Client: The target is a RapZ C-terminal domain-containing protein from Actinomadura.

Target sequence: MTVHLVSFGYLHGPPPPADHVEDLRHQLADPAGYHRILALLEVSPVDGRDQAVREVVLADSAAAELLDRLYARACAPGTASIGLGCSQGHDRSVAVAELLAARLRESGRLVTVEHLHVQRPRIRHTPGSSP

Starting minibinder sequence: QDKKEISEIIKEAQKELRDAFKELQEMLKESSDGFYSAKDINEIWAKIDELMDELEALFARQNQ

Folding the sequences together gives this model.
């Protein structure tokens, strides 16, 4: 069965319809503090599809257990879609979706990935929205 | 010529920043095991901040 992974940003819209929606805002550190570093290393465009951003997300101590739990949820009967949300829908949600997709594909699953908000401009006017 | 020299300096500073960033990532990954103090982490951040300031200045000169 194909699993549909959809990343989104809570600042850009409500969660998409999905069998399970995972809110990453309080489980993973916002990599925004690393964006200046990545930009100066000339890693562009900078979002969770970039290996450097995925490496930052994986370095979070919570990442391994989160991915294990999401993998188990994706393999459970009745789960055909998972929504993955962070604040902007650029970094954490996109990276987790790509990492989870890779793991599911390695196990022989058919996986689709959609990033709803990865092309939306980041919203800089909400200081309390980080993570 | 001067732009080529600045470009080489930028690449060298980027290498230093990349190495310091990898060191920071390793420290943060292992800090839950108690291998690194807050002082150690603060020192690597100070080095990273200096390299970022240097690179920003170099990029500004390159783009003039």
């Amino acid at each position: 069965m194909t699993v549909h992974l959809v990343s989104f940003g809570y600042l850009h819209g409500p969660p998409p319809p999905a069998d399970h929606v995972e809110d990453l805002r309080h489980q993973l550190a916002d990599p925004a503090g690393y964006h200046r570093i990545l930009a100066l290393l000339e890693v562009s465009p900078v979002d969770g599809r970039d290996q450097a951003v995925r490496e930052v997300v994986l370095a979070d101590s919570a990442a391994a257990e989160l991915l294990d739990r999401l993998y188990a949820r994706a393999c459970a009967p009745g789960t055909a879609s998972i929504g993955l949300g962070c604040s902007q829908g650029h970094d954490r949600s996109v990276a987790v979706a790509e990492l989870l997709a890779a793991r599911l594909r390695e196990s022989g699953r058919l996986v689709t990935v959609e990033h709803l908000h990865v092309q939306r401009p980041r919203i800089r006017h909400t200081p309390g929205s980080s993570p | 010529q001067d732009k080529k020299e600045i470009s080489e300096i930028i690449k060298e500073a980027q290498k230093e920043l990349r190495d310091a960033f990898k060191e920071l990532q390793e420290m943060l990954k292992e800090s839950s095991d108690g291998f690194y103090s807050a002082k150690d982490i603060n020192e690597i951040w100070a080095k990273i901040d200096e390299l970022m300031d240097e690179l920003e200045a170099l990029f500004a000169r390159q783009n003039q």

Consultant: Every structure and binding outcome discussed here is a computational prediction, not a measurement.

Client: With leucine in place of Phe21 and glutamine in place of Ser32, does the binder hold the target more tightly or more loosely?

Consultant: Far more tightly, by prediction. Binder Phe21, on the first helix, lies against target Tyr34, Ile37 and Val56. The smaller leucine keeps the first two, while binder Leu28 takes up Val56. Binder Gln32 reaches target Leu58, where serine has no steady contact, though binder Trp45 loses target Tyr34. The helix may sit more snugly, but neither mutation can be credited alone. Both carry forward into the parent, meaning the best design so far.

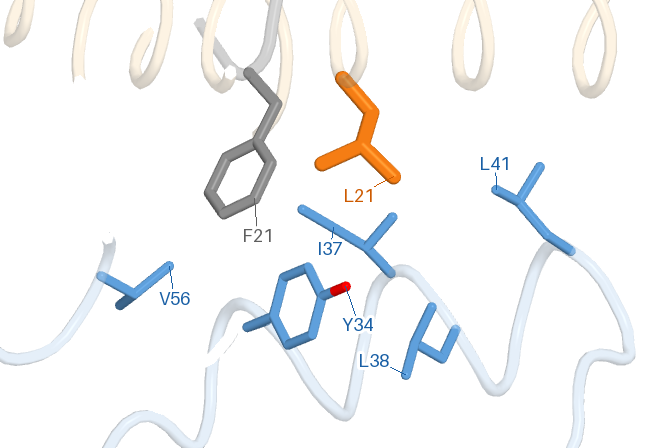
Leucine (orange) in place of binder Phe21 (gray), with target Tyr34, Ile37, Leu38, Leu41 and Val56 in blue. Each close-up shows one of several predicted models, with close polar atoms joined by dashes; the description keeps to bonds found in a majority of the models.

Client: Does arginine in place of Leu28, with leucine in place of Phe59, give the binder better affinity than the parent has?

Consultant: No, far poorer predicted affinity. In the parent, Leu28 rests on target Glu55 and Val56, and Phe59, on the second helix, covers target Leu40. The variant has no reliable placement, so its contacts are unknown. A charge may be unwelcome beside the nonpolar valine.

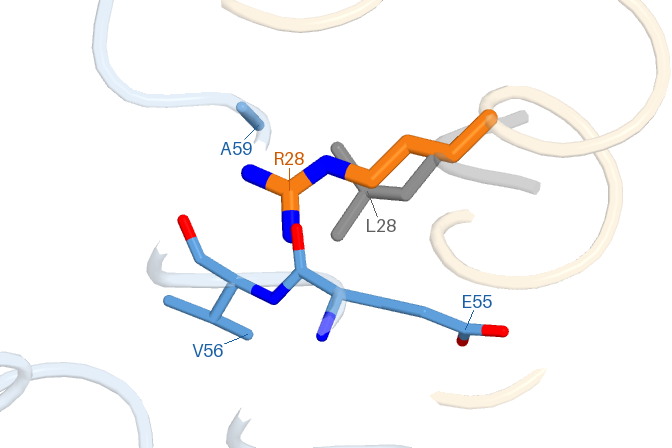
Arginine in place of binder Leu28, overlaid on the parent's pose, with target Glu55, Val56 and Ala59.

Client: What's the binding verdict on histidine in place of Gln25 and glutamine in place of Ala38?

Consultant: Favorable: stronger predicted binding. Binder Gln25 only grazes target Tyr34, Ala52 and Glu55. Histidine hydrogen-bonds to that tyrosine and glutamate and packs against the tyrosine and alanine, as suits a flat ring with polar nitrogens. Binder position 38 has no steady contact before or after, so histidine is the likelier cause, though this step does not isolate it. Both mutations join the parent.

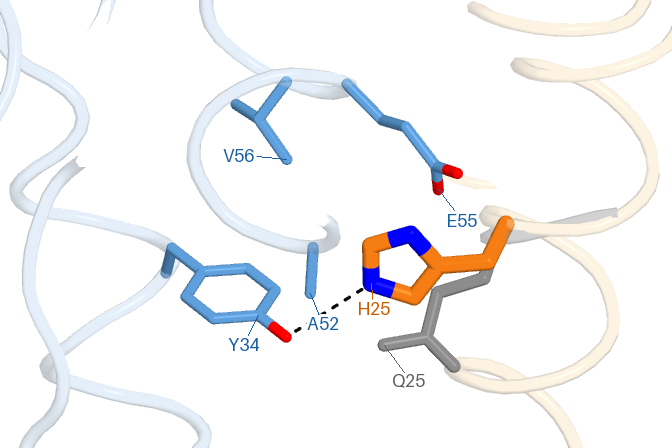
Histidine in place of binder Gln25, with target Tyr34, Ala52, Glu55 and Val56.

Client: Is binding tighter or looser with phenylalanine in place of Met52 and asparagine in place of Phe59?

Consultant: Much looser in the model, so the parent stays. Binder Phe52 meets target Arg36, Ile37 and Leu40 as methionine does, but binder Asn59 hardly reaches that leucine. Binder Trp45 moves from target Ile37 to Val56. The binder also loses its Asp53 salt bridge to target Arg36 and its Gln14 hydrogen bond to target Glu42. A rigid ring replacing flexible methionine may disturb the fit.

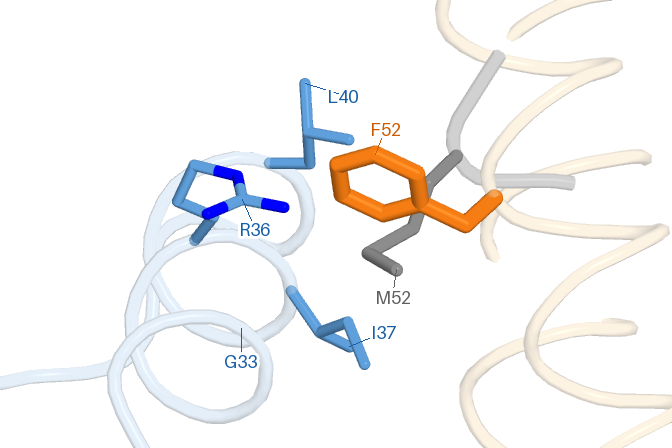
Phenylalanine in place of binder Met52, with target Gly33, Arg36, Ile37 and Leu40.

Client: Does affinity improve with phenylalanine in place of Ser31 and glutamine in place of Phe59?

Consultant: No, predicted affinity is about equal, and neither mutation is kept. Binder Phe31 gains a contact with target Ala59, while binder Gln59 only brushes target Leu40. The binder's Leu17 and Trp45 add packing, but hydrogen bonds to target Glu42 and Glu55 disappear. Gains and losses may cancel.

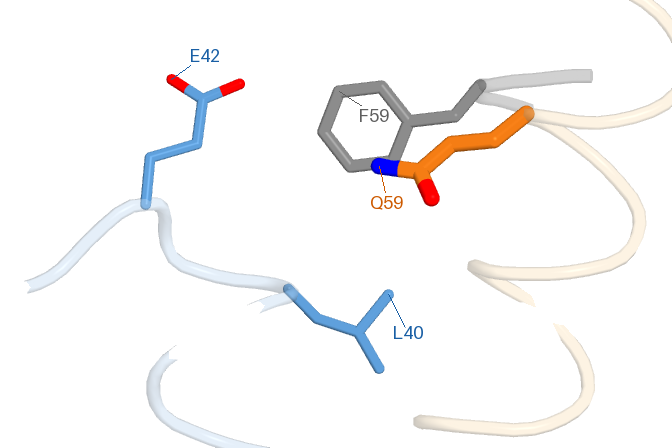
Glutamine in place of binder Phe59, with target Leu40 and Glu42.

Client: What's the verdict on valine in place of Ile44 and alanine in place of Ile48?

Consultant: Unfavorable: much weaker computed binding. Binder position 44 makes no lasting contact either way. Binder Ile48 leans on target Ile37, which alanine seems too short to reach. The binder's His25 also loses target Ala52 and Glu55, and its Lys29 leaves that glutamate, suggesting that trimming the second helix unsettles the first.

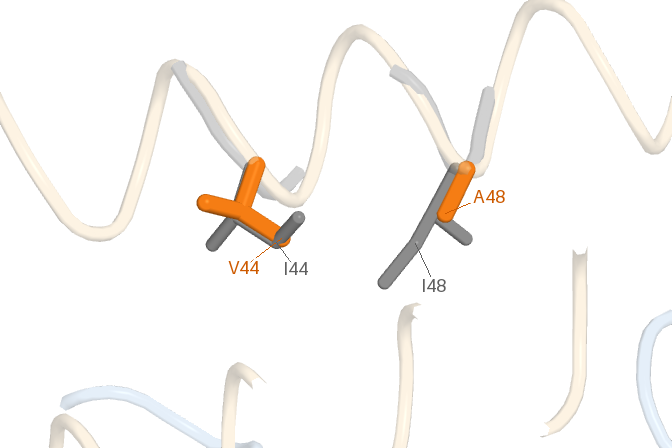
Alanine in place of binder Ile48 and valine in place of Ile44, with the parent overlaid on the variant's pose.

Client: Does isoleucine in place of Leu21, with threonine in place of Glu56, tighten or loosen binding?

Consultant: It is predicted to loosen it greatly. Binder Glu56 forms a salt bridge with target Arg36 and lies against Leu40; short, neutral threonine loses the bridge and most of the packing. Binder Ile21 leaves target Tyr34 and only skims Ile37, perhaps because it branches closer to the backbone than leucine. Binder His25 and Leu28 also lose target Tyr34 and Val56, respectively.

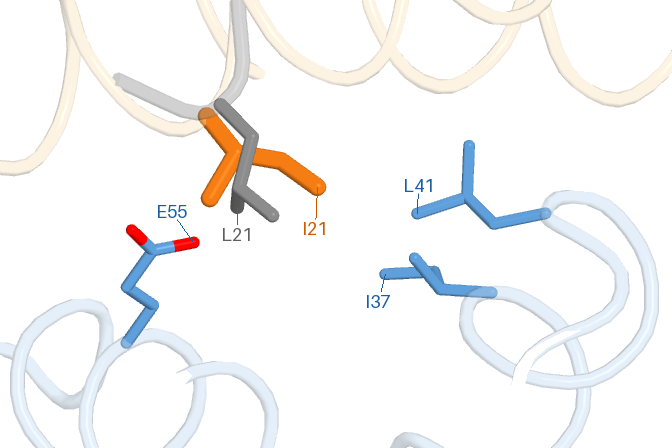
Isoleucine in place of binder Leu21, with target Ile37, Leu41 and Glu55 and the parent overlaid on the variant's pose.

Client: Is affinity better with asparagine in place of His25 and glutamine in place of Phe59?

Consultant: No, it is expected to be far poorer. Binder Asn25 lacks histidine's hydrogen bonds to target Tyr34 and Glu55, and binder Gln59 again scarcely meets target Leu40. Since that glutamine is tolerated in an earlier step, suspicion falls on losing histidine, although binder Phe31 may compensate there.

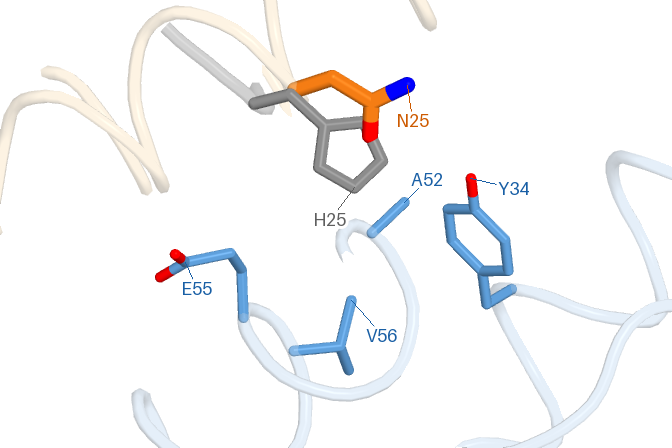
Asparagine in place of binder His25, with target Tyr34, Ala52, Glu55 and Val56.

Client: How does binding fare with histidine in place of Gln14 and phenylalanine in place of Glu56?

Consultant: Unfavorably: it is modelled as far weaker, with no dependable pose. The parent's Gln14 hydrogen-bonds to the target's Glu42 and Leu40 backbone while touching its Leu41. Histidine may not match that amide's geometry, and phenylalanine cannot replace the salt bridge to target Arg36.

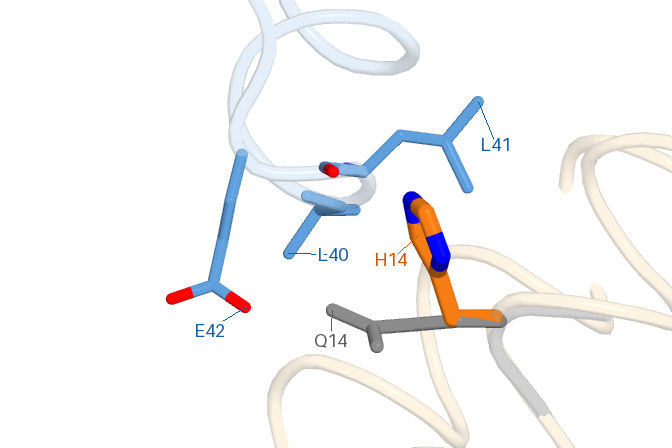
Histidine in place of binder Gln14, overlaid on the parent's pose, with target Leu40, Leu41 and Glu42.

Client: With phenylalanine in place of Gln32 and asparagine in place of Asp53, is binding tighter or looser?

Consultant: Far looser, by prediction, and the placement is uncertain. The parent's Gln32 now only grazes target Leu58, whereas its Asp53 pairs with target Arg36. Asparagine keeps aspartate's size but removes the charge, a plausible cost, though the new ring could also interfere.

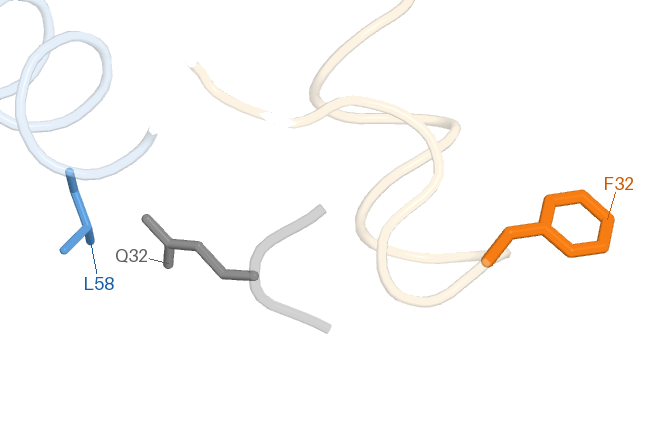
Phenylalanine in place of binder Gln32, overlaid on the parent's pose, with target Leu58.

Client: Does phenylalanine in place of Leu17, with aspartate in place of Glu56, give better affinity?

Consultant: No, much poorer computed affinity, without a trustworthy pose. Binder Leu17 fits against target Ile37 and Leu41, where a ring may be too bulky. Aspartate keeps glutamate's charge but is a carbon shorter, so it may reach target Arg36 less well.

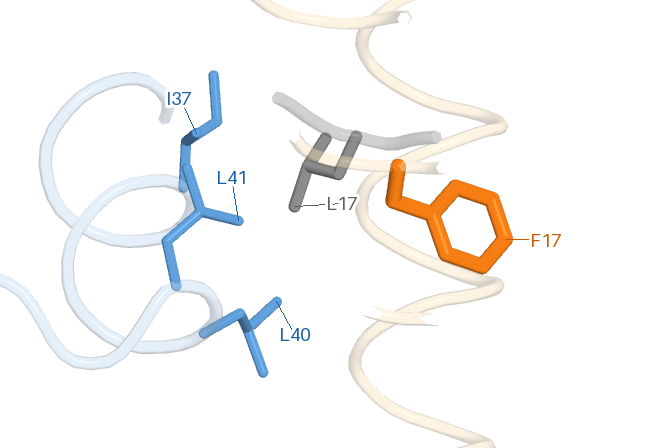
Phenylalanine in place of binder Leu17, overlaid on the parent's pose, with target Ile37, Leu40 and Leu41.

Client: What's the verdict on tyrosine in place of Gln14 and phenylalanine in place of Leu17?

Consultant: Unfavorable: far weaker predicted binding. Both parent residues touch target Leu41 from neighboring helical turns. Two rings might crowd that spot while sacrificing glutamine's hydrogen bonds, but there is no reliable structure to show it.

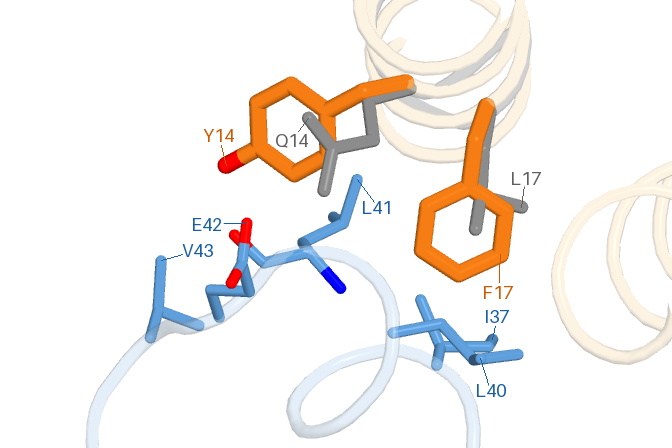
Tyrosine in place of binder Gln14 and phenylalanine in place of Leu17, overlaid on the parent's pose, with target Ile37, Leu40, Leu41 and Glu42.

Client: Is the hold tighter or looser with phenylalanine in place of Leu17 and tyrosine in place of Leu28?

Consultant: Much looser in the model, and the binder shifts. Its Phe17 touches target Leu40 as well as Ile37 and Leu41, while its Tyr28 trades target Glu55 and Val56 for Asp60 and Ser61. Binder Leu21 loses target Tyr34 and Ile37, and binder His25 loses its hydrogen bond to that tyrosine. The larger residues appear to find new contacts at the expense of central ones.

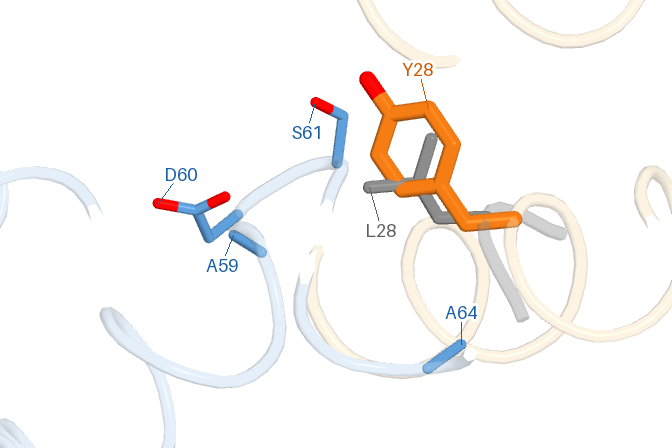
Tyrosine in place of binder Leu28, with target Ala59, Asp60 and Ser61 and the parent overlaid on the variant's pose.

Client: Does affinity rise with arginine in place of Glu56 and aspartate in place of Phe59?

Consultant: No, predicted affinity falls steeply, and no clear pose emerges. Judging from the parent, arginine would face target Arg36 with a like charge, and aspartate would replace the nonpolar cover on target Leu40 with a group that prefers water.

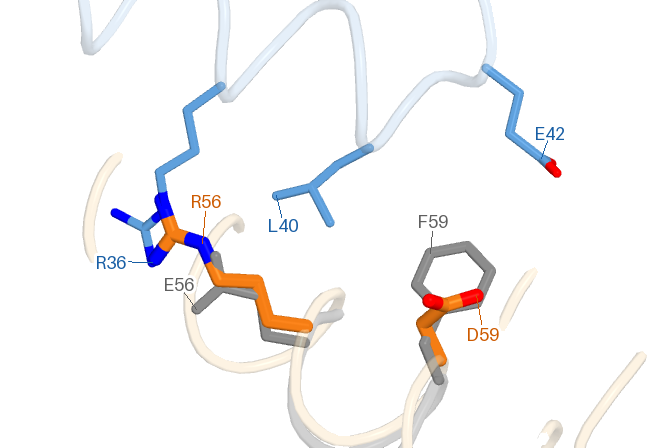
Arginine in place of binder Glu56 and aspartate in place of Phe59, overlaid on the parent's pose, with target Arg36, Leu40 and Glu42.

Client: What's the binding verdict on methionine in place of Leu17 and arginine in place of Leu21?

Consultant: Unfavorable: binding is expected to be far weaker. Together these leucines cover target Tyr34, Ile37 and Leu41. The new contacts are unresolved, but burying arginine's charge there seems more costly than introducing nonpolar methionine.

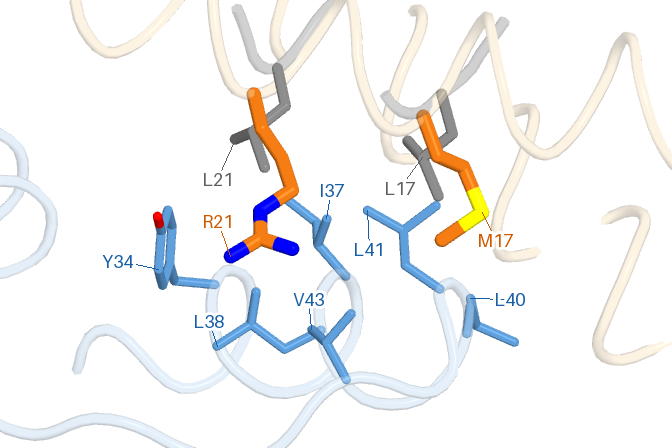
Arginine in place of binder Leu21 and methionine in place of Leu17, overlaid on the parent's pose, with target Tyr34, Ile37 and Leu41.

Client: Does lysine in place of Arg18, with methionine in place of Gln32, make binding tighter or looser?

Consultant: Far looser, by prediction, with no convincing placement. Binder Arg18 lies against target Leu41, and binder Gln32 hardly meets target Leu58. Lysine keeps the charge and a long side chain, so the contacts do not explain so large a drop.

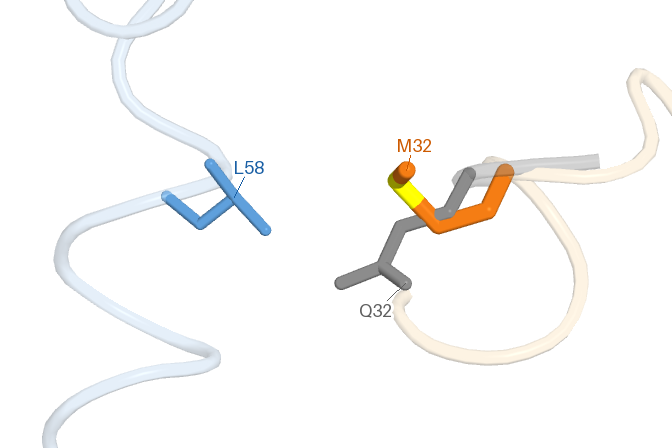
Methionine in place of binder Gln32, overlaid on the parent's pose, with target Leu58.

Client: Is affinity better with leucine in place of His25 and phenylalanine in place of Met52?

Consultant: No, modelled affinity is much poorer, and the pose is doubtful. Leucine cannot make histidine's hydrogen bonds to target Tyr34 and Glu55, and phenylalanine may fit less easily than methionine among target Arg36, Ile37 and Leu40. Either could be responsible.

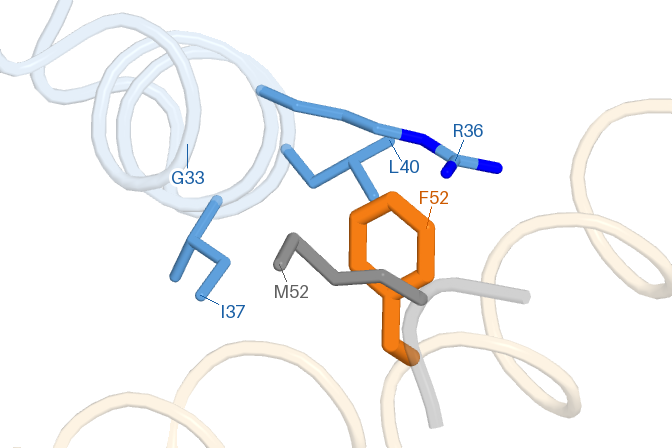
Phenylalanine in place of binder Met52, with target Gly33, Arg36, Ile37 and Leu40.

Client: What's the verdict on isoleucine in place of Gln14 and lysine in place of Leu28?

Consultant: Unfavorable: far weaker computed binding, with no settled pose. Isoleucine's side chain cannot hydrogen-bond to the target's Glu42 or Leu40 backbone. Lysine could in principle pair with target Glu55, but may cover the adjacent Val56 less well than leucine.

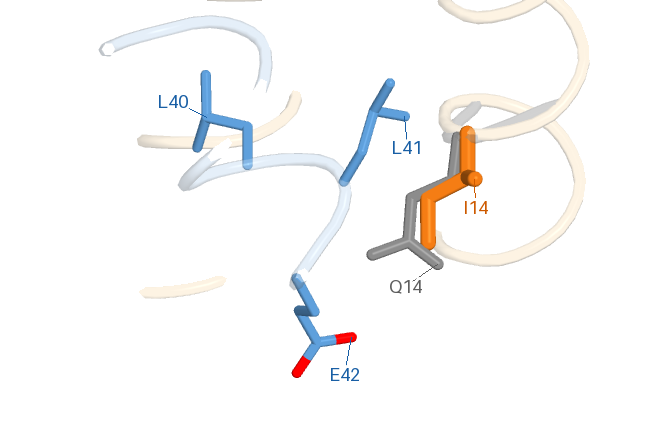
Isoleucine in place of binder Gln14, overlaid on the parent's pose, with target Leu40, Leu41 and Glu42.

Client: With glutamate in place of Arg18 and glycine in place of Leu28, is binding tighter or looser?

Consultant: Much looser than the parent's, by prediction. Binder Glu18 still rests on target Leu41, but glycine loses target Val56 and scarcely meets Glu55. Binder His25 also loses its hydrogen bond to target Tyr34. Glycine removes packing and may destabilize the helix, though the charge reversal could contribute.

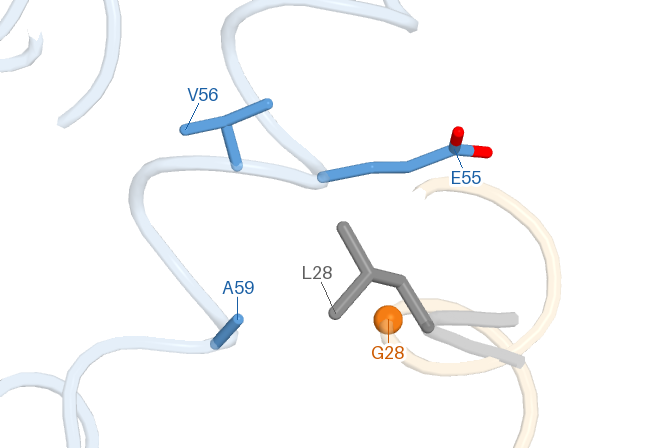
Glycine in place of binder Leu28, with target Glu55, Val56 and Ala59.

Client: Which design is best overall?

Consultant: The parent from the third step, carrying Leu21, His25, Gln32 and Gln38. It is predicted to bind far better than the starting design, with a confidently modelled interface.

Its sequence: QDKKEISEIIKEAQKELRDALKELHEMLKESQDGFYSQKDINEIWAKIDELMDELEALFARQNQ

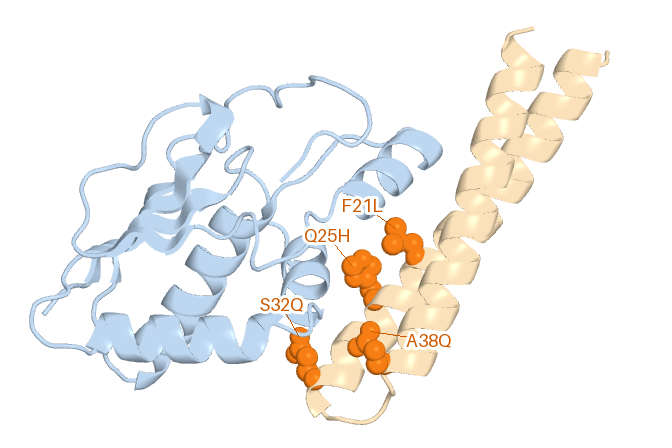
The whole final complex, with the target pale blue, the binder pale orange and side chains that differ from the start as orange spheres.

Client: What does this target want from a binder?

Consultant: The predictions favor nonpolar cover for target Tyr34, Ile37, Leu40, Leu41 and Val56. The binder supplies it with leucines at 17, 21 and 28 on its first helix, and Trp45, Ile48, Met52, Leu55 and Phe59 on its second. Around that core they favor matched polar partners: binder Gln14 for the target's Glu42 and Leu40 backbone, binder His25 for target Tyr34 and Glu55, and acidic binder Asp53 and Glu56 for target Arg36.

On the binder, they argue against aromatic bulk at 17, 28 or 52, charge at 21 or 28, very small residues at 28 or 48, and giving up those hydrogen bonds and salt bridges. Position 59 accepts glutamine in one pairing. Because every step combines mutations, each single-position preference remains an inference.